Tuning a minibinder against a peptidase M15A domain

Target sequence: MKLKHGVSIAGCNKEILVAKDVAEKLWKTNGQELVITAGTETPAVHKENSRHAYGDALDLRIKYFNVEVQVEVAEKLQAILFTISDRYYVKLHGSHIHVQWK

Starting binder sequence: NIVKDFKKIYEKIKKTDNEKEFKKYKKELKKLMKKYRKPIYKIFRMAQDPGLGGKKQKKAAKMQDKILDWLIKLATIVISKEKKYKKLKKKAKQ

Predicted structure:
Amino acid sequence: MKLKHGVSIAGCNKEILVAKDVAEKLWKTNGQELVITAGTETPAVHKENSRHAYGDALDLRIKYFNVEVQVEVAEKLQAILFTISDRYYVKLHGSHIHVQWK
Amino acid sequence: NIVKDFKKIYEKIKKTDNEKEFKKYKKELKKLMKKYRKPIYKIFRMAQDPGLGGKKQKKAAKMQDKILDWLIKLATIVISKEKKYKKLKKKAKQ
Repeated sequence: MKLKHGVSIAGCNKEILVAKDVAEKLWKTNGQELVITAGTETPAVHKENSRHAYGDALDLRIKYFNVEVQVEVAEKLQAILFTISDRYYVKLHGSHIHVQWK
Repeated sequence: NIVKDFKKIYEKIKKTDNEKEFKKYKKELKKLMKKYRKPIYKIFRMAQDPGLGGKKQKKAAKMQDKILDWLIKLATIVISKEKKYKKLKKKAKQ
């Protein structure tokens, strides 16, 4: 696992760290090292950013996957995390996957 | 046992050759996931607990790795079969 420059996971809650480990194994199975592109360094200035600041959300790099794989990885990540808890939320965006603990 | 039951349902889903049978085993998989949801979450939390240390954390981490192997296999084959049957329905409609 790598952090994009300026990204921090310090202060992340255990629930989102569980999601990080699931994502790390899933990315490795797809031939990629997981890169976290947003974590707790994100200021709580906007609604969508507040979950990051509270340690309940992470953004995951996907651009090294083609579009079909991006969709599949998002689907697999959601399916696996939902097996663990229904409080996990996964959303595929254009440049990243957002994972959060509700 | 979690791993044994996930392996059994994986093999049933792998062997399916029609959508009706696939949907039956998907329902069985959903029941197994509901059954094991709390034990799995507990194991995953214990694997992430730096305060445990020693044998308990290592045992939980080892079990987490095994469970994730099977969850990834299950998610992969389910998505693959869903795509297969969606494609077949599309061809039959054309």

The target is a peptidase M15A C-terminal domain-containing protein from a Candidatus Aminicenantes bacterium. The 94-residue minibinder lays its second and third helices across a mostly helical site. There the target offers a hydrophobic patch of Val18, Val22, Leu26, Ile80 and Ile84, bordered by charged residues such as Lys14, Glu15, Asp21, Lys25 and Lys76.

All structures and binding effects here are computed predictions, not measurements. Each design changes the binder and is compared with the reference, the best design so far.

Problem: With Met63 to Glu, is the binder predicted to hold the target as well as before?

Solution: Yes, and even better, so this becomes the reference. Neither side chain at this third-helix position makes steady contact with the target. The binder's Ala75 newly touches the target's Ile80, but the contacts offer no clear explanation for the gain.

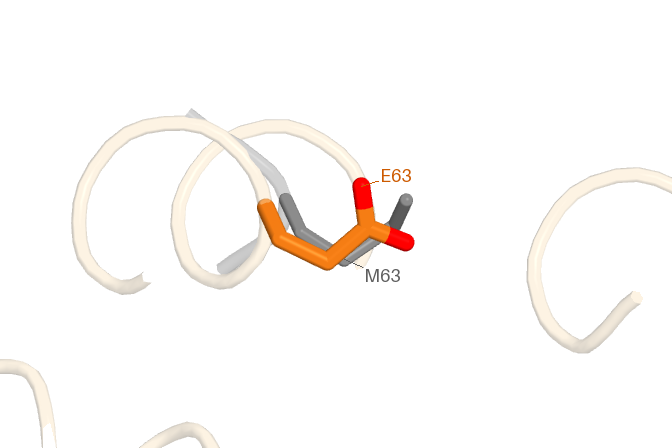
Met63 to Glu, with the old side chain gray and the new one orange; target residues, blue in these close-ups, are too distant to draw. Dashes in these pictures mark polar contacts in a single prediction; some don't hold up in repeat predictions, and the text doesn't count them.

Problem: Does Asp65 to Ile outperform the reference in predicted binding?

Solution: No, it underperforms badly. Asp65, on the third helix, forms a salt bridge with the target's Lys25, which Ile only grazes. The likely cost is replacing the lysine's charge partner with a hydrocarbon.

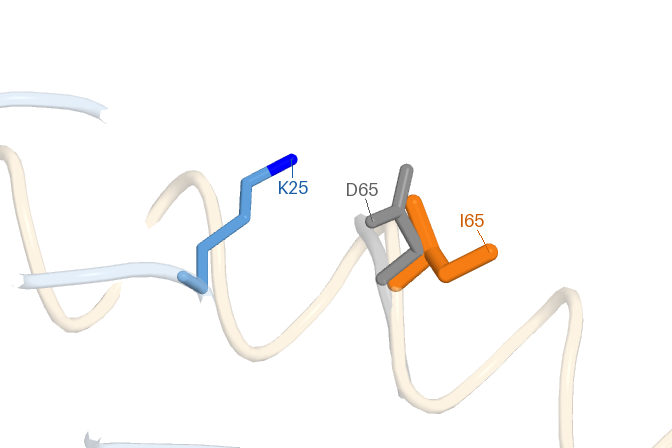
Asp65 to Ile, beside the target's Lys25.

Problem: What happens to predicted binding with Arg37 to Gln?

Solution: It increases, and the change is kept. Arg37, on the second helix, hydrogen bonds to the backbone of the target's Phe82 and rests against its Ile84. Gln does the same, while also touching the target's Ser85 and hydrogen bonding to its Asp86. The binder's Ile40 reaches that Ile84 too. A shorter amide, able to both donate and accept hydrogen bonds, seems to suit this turn from helix into loop.

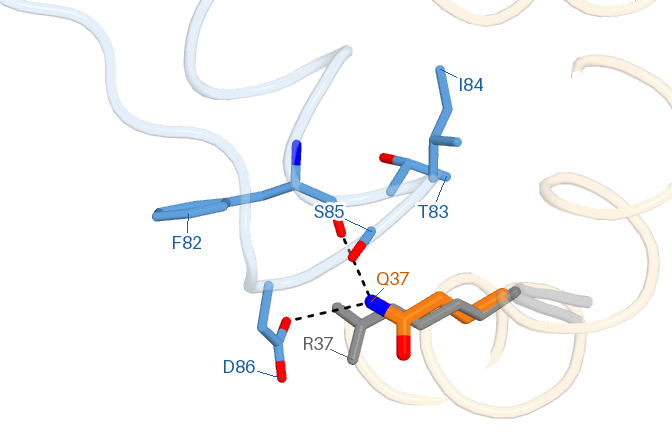
Arg37 to Gln, with the target's Phe82 through Asp86.

Problem: Is Gln48 to Ile, together with Leu68 to Met, a predicted improvement or regression?

Solution: Neither; it performs on par, and the reference stays. On the second helix, Ile48 still touches the target's Leu17 and Val18 but gives up Lys14 and the hydrogen bond to Asp21. On the third, Met68 keeps the target's Val22 and Lys25 and adds Ile80. The binder's Gln64 takes over bonding to Asp21, while its Asp69 loses a salt bridge, so gains and losses may cancel.

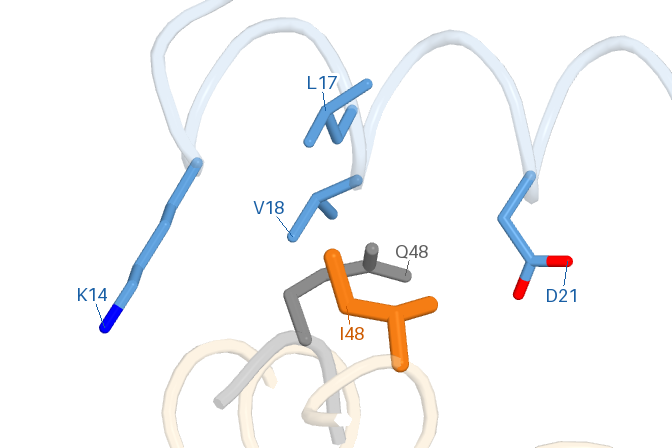
Gln48 to Ile, with the target's Lys14, Leu17, Val18 and Asp21.

Problem: With Lys90 to Ala, does the modelled grip remain as good?

Solution: Yes, just as good, and the reference stands. Neither residue, far along the third helix, has a lasting contact with the target, so there is probably little to lose.

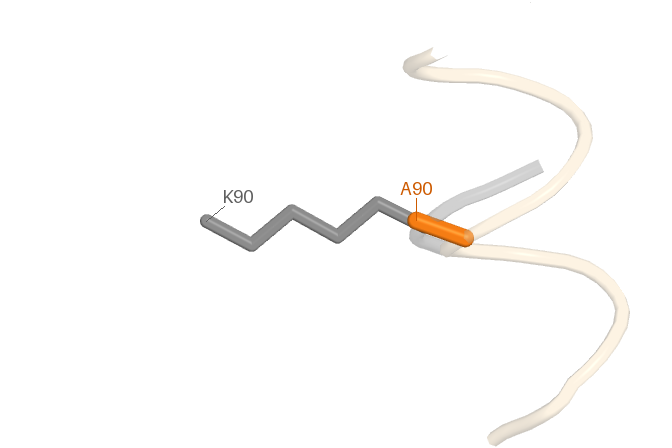
Lys90 to Ala, with no target residue near enough to draw.

Problem: Does Gln37 to Leu, paired with Ile79 to Tyr, beat the reference in computed binding?

Solution: No, it falls far short. Leu37 cannot make Gln's hydrogen bonds and only brushes the target's Glu15 and Ile84. On the third helix, Tyr79 trades Ile's packing against the target's Glu75 and Lys76 for a hydrogen bond to Glu75. The binder shifts, and its Ile40 and Tyr41 leave the target's Ile84. This design alone cannot divide the blame.

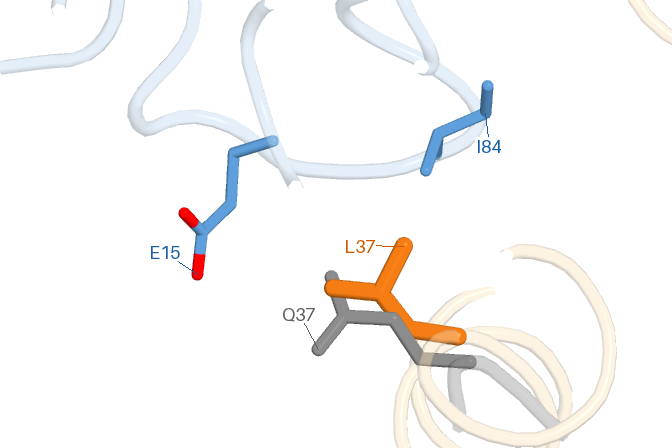
Gln37 to Leu near the target's Glu15 and Ile84, with the old binder laid onto the new pose.

Problem: How does predicted binding respond to Asp69 to Glu plus Lys83 to Ile?

Solution: It stays put, and neither change is kept. Both lie on the third helix. Glu69 hardly reaches the target's Lys25, which Asp bridged, and Ile83 gives up salt bridges to the target's Glu68 and Glu72. These charge pairs appear dispensable, perhaps because water competes for them at the rim.

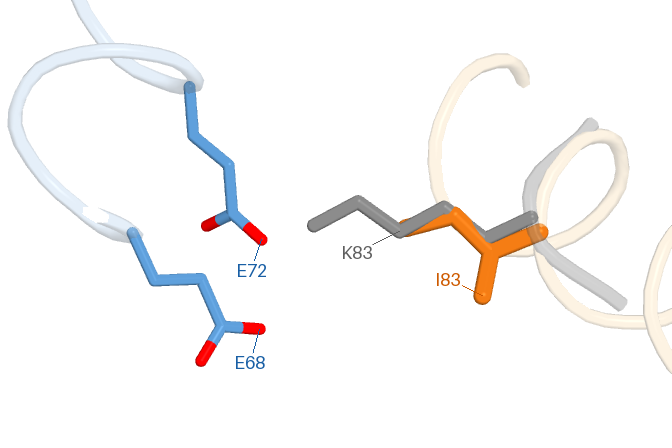
Lys83 to Ile, with the target's Glu68 and Glu72.

Problem: In modelled binding, is Tyr41 to Trp with Phe44 to Leu a step forward or back?

Solution: A large step back. On the second helix, Trp41 retains the target's Glu15, Ile84 and Trp101 as neighbors and adds Val18 and Tyr88, but lacks Tyr's hydrogen bond to Glu15. Leu44 touches the target's Val18 and Ile84, as Phe did. The binder's Gln37 also loses its hydrogen bonds. The bulkier Trp may disturb the fit, or the smaller Leu may underfill the patch; the effects cannot be separated.

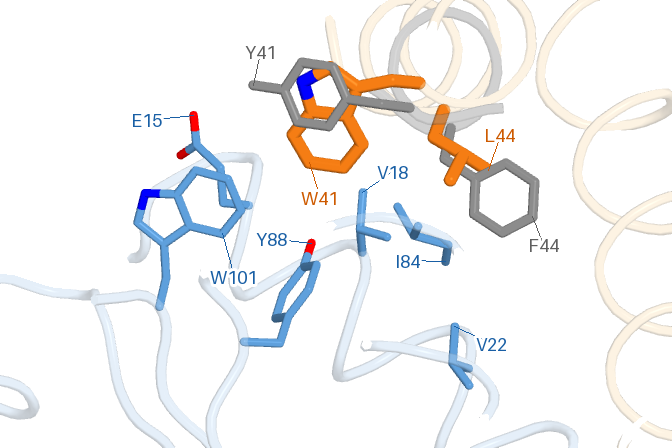
Tyr41 to Trp and Phe44 to Leu, with target residues including Glu15, Val18, Ile84 and Trp101.

Problem: After Ile72 to Gln, is the binder expected to hold on as well?

Solution: No, it holds on far less well. Ile72, on the third helix, nestles against the target's Lys25, Leu26 and Thr29. Gln stays in that spot and hydrogen bonds to Thr29 and the Lys25 backbone, while the binder's Gln37 slips from its usual contacts. The new bonds probably cannot repay the cost of burying a polar group beside Leu26.

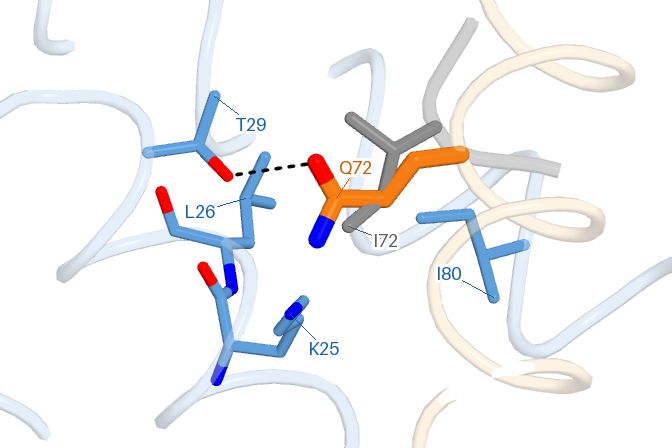
Ile72 to Gln, with the target's Lys25, Leu26, Thr29 and Ile80.

Problem: Is Gln37 to Thr predicted to outperform the reference?

Solution: No, it underperforms. Thr hydrogen bonds to the backbone of the target's Ile84 but misses Phe82, Ser85 and Asp86. The binder's Tyr41 also swaps its hydrogen bond from the target's Glu15 to Tyr88. Though polar, Thr looks too short to do Gln's job.

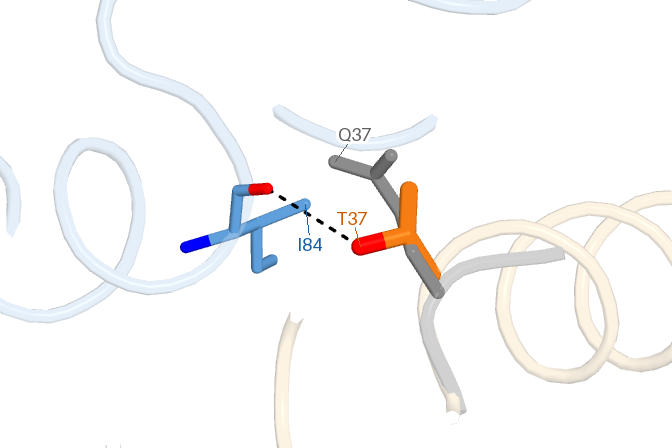
Gln37 to Thr beside the target's Ile84, with the old binder laid onto the new pose.

Problem: What does Asp49 to Glu do to predicted binding?

Solution: It holds steady, and the reference remains. Asp49, in the loop after the second helix, forms a salt bridge with the target's Lys14, which the longer Glu scarcely meets. That pairing seems to contribute little.

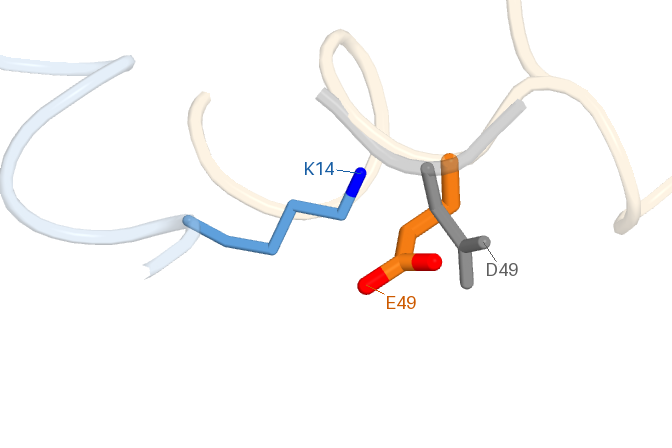
Asp49 to Glu, beside the target's Lys14.

Problem: Is Gln37 to Leu on its own a computed improvement or regression?

Solution: A large regression. Leu loses the hydrogen bonds to the target's Phe82 and Asp86 and only skims its Ile84. Again the binder shifts, and its Tyr41 lets go of the target's Glu15 and Ile84. This change is enough for a drop like the earlier pair's, suggesting that polar contacts here anchor the second helix.

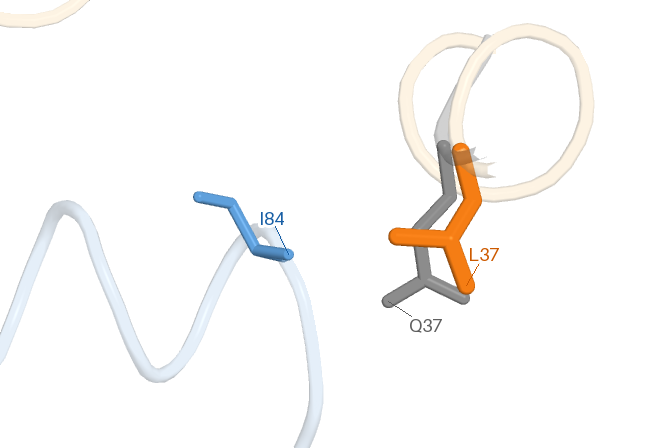
Gln37 to Leu beside the target's Ile84, with the old binder superimposed on the new pose.

Problem: With Tyr41 to Lys, is the predicted hold as firm as before?

Solution: No, it is weaker. Lys keeps contact with the target's Ile84 but loses Trp101 and Glu15, despite carrying the opposite charge to that glutamate. The binder's Gln37 is dislodged from its usual partners too. As with the Trp design, the inference is that Tyr's ring and hydroxyl fit in a way that is hard to copy.

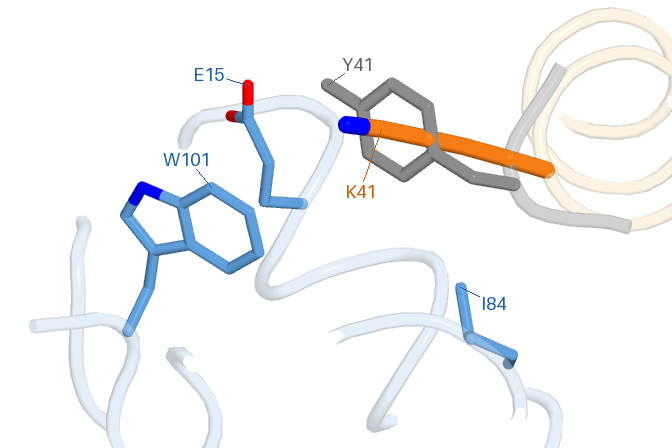
Tyr41 to Lys, with the target's Glu15, Ile84 and Trp101.

Problem: Does Leu71 to Phe surpass the reference in modelled binding?

Solution: No, they perform alike, so Leu stays. From the third helix, Leu71 touches the target's Ile80 and Thr83, whereas Phe touches Val22, Ile80 and Ile84. The ring covers more of the hydrophobic patch, but the binder's Gln37 loses its hold on the target's Phe82, Ile84 and Ser85, which may offset that.

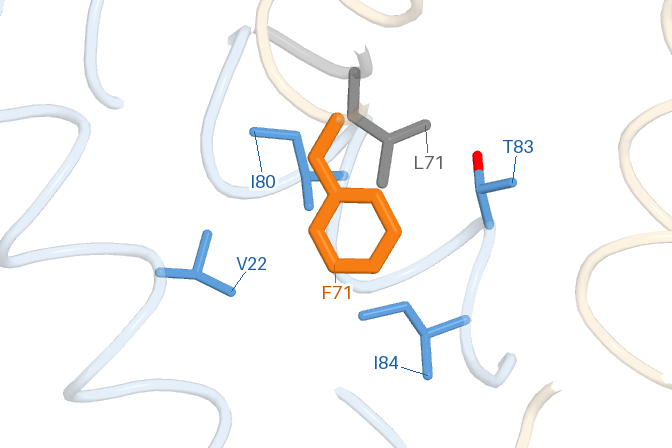
Leu71 to Phe, with the target's Val22, Ile80, Thr83 and Ile84.

Problem: What happens to predicted binding with Ile79 to Tyr and Lys87 to Arg?

Solution: It increases, and this becomes the reference. Tyr79 lies against the target's Glu72 and Glu75, where Ile met Glu75 and Lys76. Position 87, farther along the third helix, has no steady contact before or after, and the binder's Lys83 loses its bridge to the target's Glu72. A ring with a polar tip may suit this acidic edge, but neither change is tested alone, so the credit belongs to the pair.

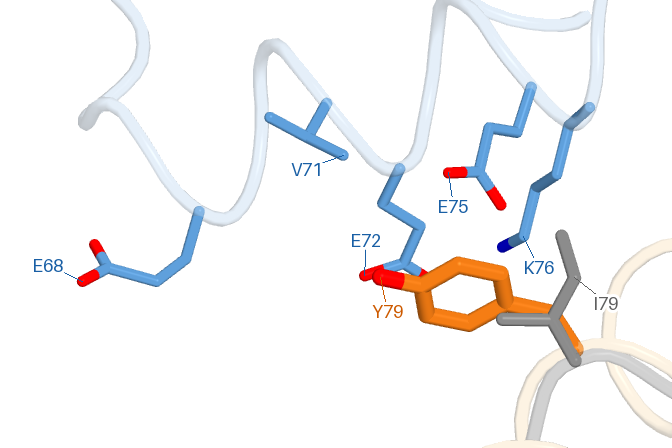
Ile79 to Tyr, with target residues including Glu72, Glu75 and Lys76.

Problem: On this new reference, is Ile72 to Gln a predicted improvement or regression?

Solution: A regression, though milder than before. Gln keeps touching the target's Lys25 and Leu26 and hydrogen bonds to Thr29 and the Leu26 backbone, but loses the contact Ile now makes with Ile80. Both backgrounds point to a preference for hydrophobic packing here.

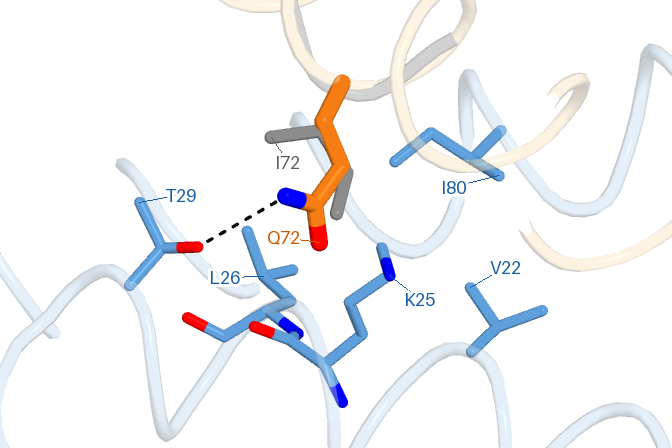
Ile72 to Gln, with the target's Val22, Lys25, Leu26, Thr29 and Ile80.

Problem: With Gln48 to Asn, is the binder computed to hold on as well as before?

Solution: Yes, just as well, and Gln stays. The shorter amide still hydrogen bonds to the target's Asp21 and touches Leu17 and Val18. It loses only Lys14, apparently at little cost.

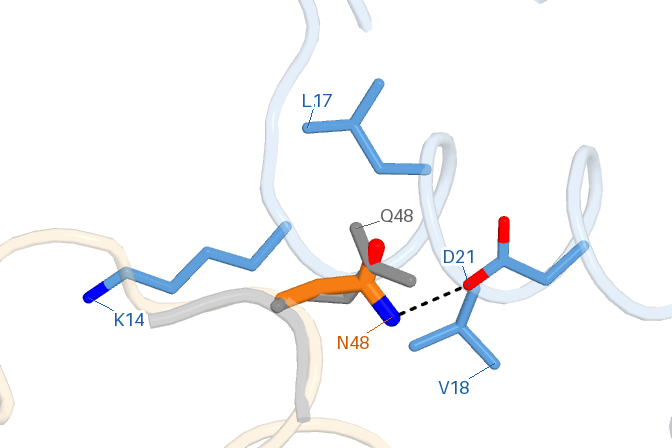
Gln48 to Asn, with the target's Lys14, Leu17, Val18 and Asp21.

Problem: Does Arg45 to Tyr, with Asp69 to Gln, outperform the reference in predicted binding?

Solution: No, they are about level, and the reference stands. Tyr45, on the second helix, still touches the target's Lys14 and replaces Arg's salt bridge to Glu15 with packing. Gln69 loses the target's Lys25 altogether. The binder's Asp69 again looks optional, perhaps because its Asp65 already pairs with that lysine.

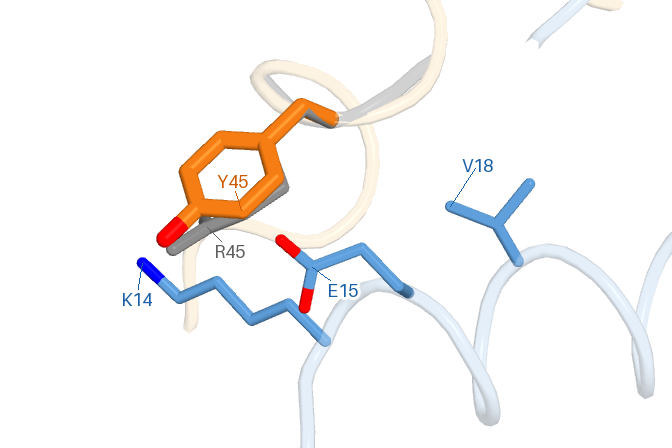
Arg45 to Tyr, with the target's Lys14, Glu15 and Val18.

Problem: How does computed binding respond to Ala75 to Val?

Solution: It stays put, so Ala remains. Both side chains, on the third helix, touch the target's Lys76 and Ile80. The binder's Ile72 loses the target's Leu26, and its Tyr79 moves from the target's Glu75 to Lys76. The added bulk seems only to rearrange its neighbors.

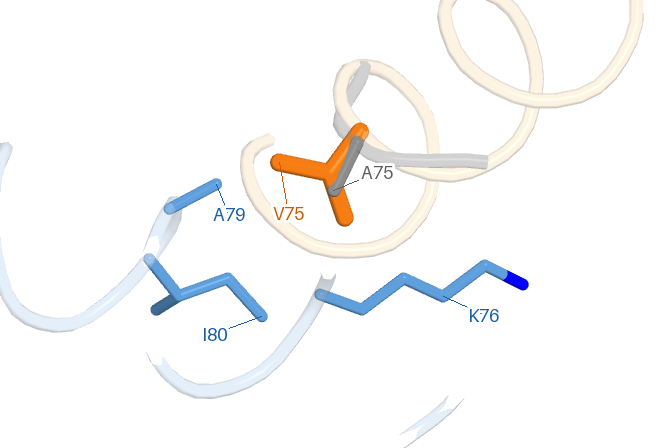
Ala75 to Val, with the target's Lys76, Ala79 and Ile80.

The best design overall carries Arg37 to Gln, Met63 to Glu, Ile79 to Tyr and Lys87 to Arg. It is predicted to bind far better than the start, with a confidently modelled interface.

Final binder sequence: NIVKDFKKIYEKIKKTDNEKEFKKYKKELKKLMKKYQKPIYKIFRMAQDPGLGGKKQKKAAKEQDKILDWLIKLATIVYSKEKKYKRLKKKAKQ

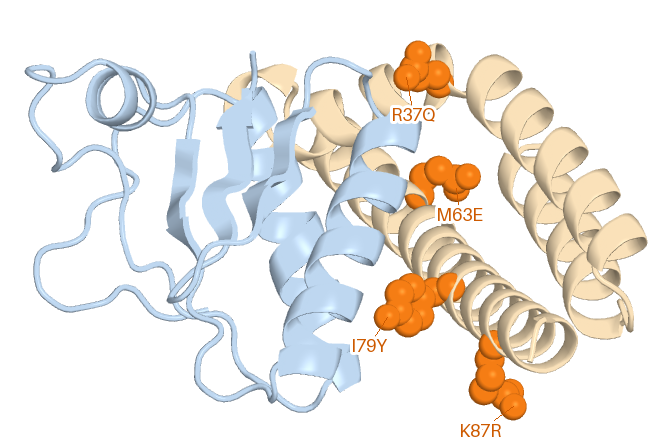
The final complex, with the target pale blue, the binder pale orange and the changed side chains as orange spheres.

The predictions favor a hydrophobic center held in place by specific polar contacts. The binder's Phe44, Leu68, Leu71 and Ile72 cover the target's hydrophobic patch, with Ile clearly preferred to Gln at 72. Around them, the models favor Gln37 bonding to the target's Phe82 backbone and Asp86, Tyr41 reaching its Glu15 and Trp101, and Asp65 pairing with its Lys25. Glu63 and the pair of Tyr79 and Arg87 are also favored, for less certain reasons.

Binder positions 45, 48, 49, 69, 75, 83 and 90 appear to tolerate the changes tried. What the predictions discourage is putting a hydrophobic side chain at 37 or 65, shortening 37 to Thr, making 72 polar, or replacing the aromatic residues with Lys41 or with Trp41 and Leu44 together.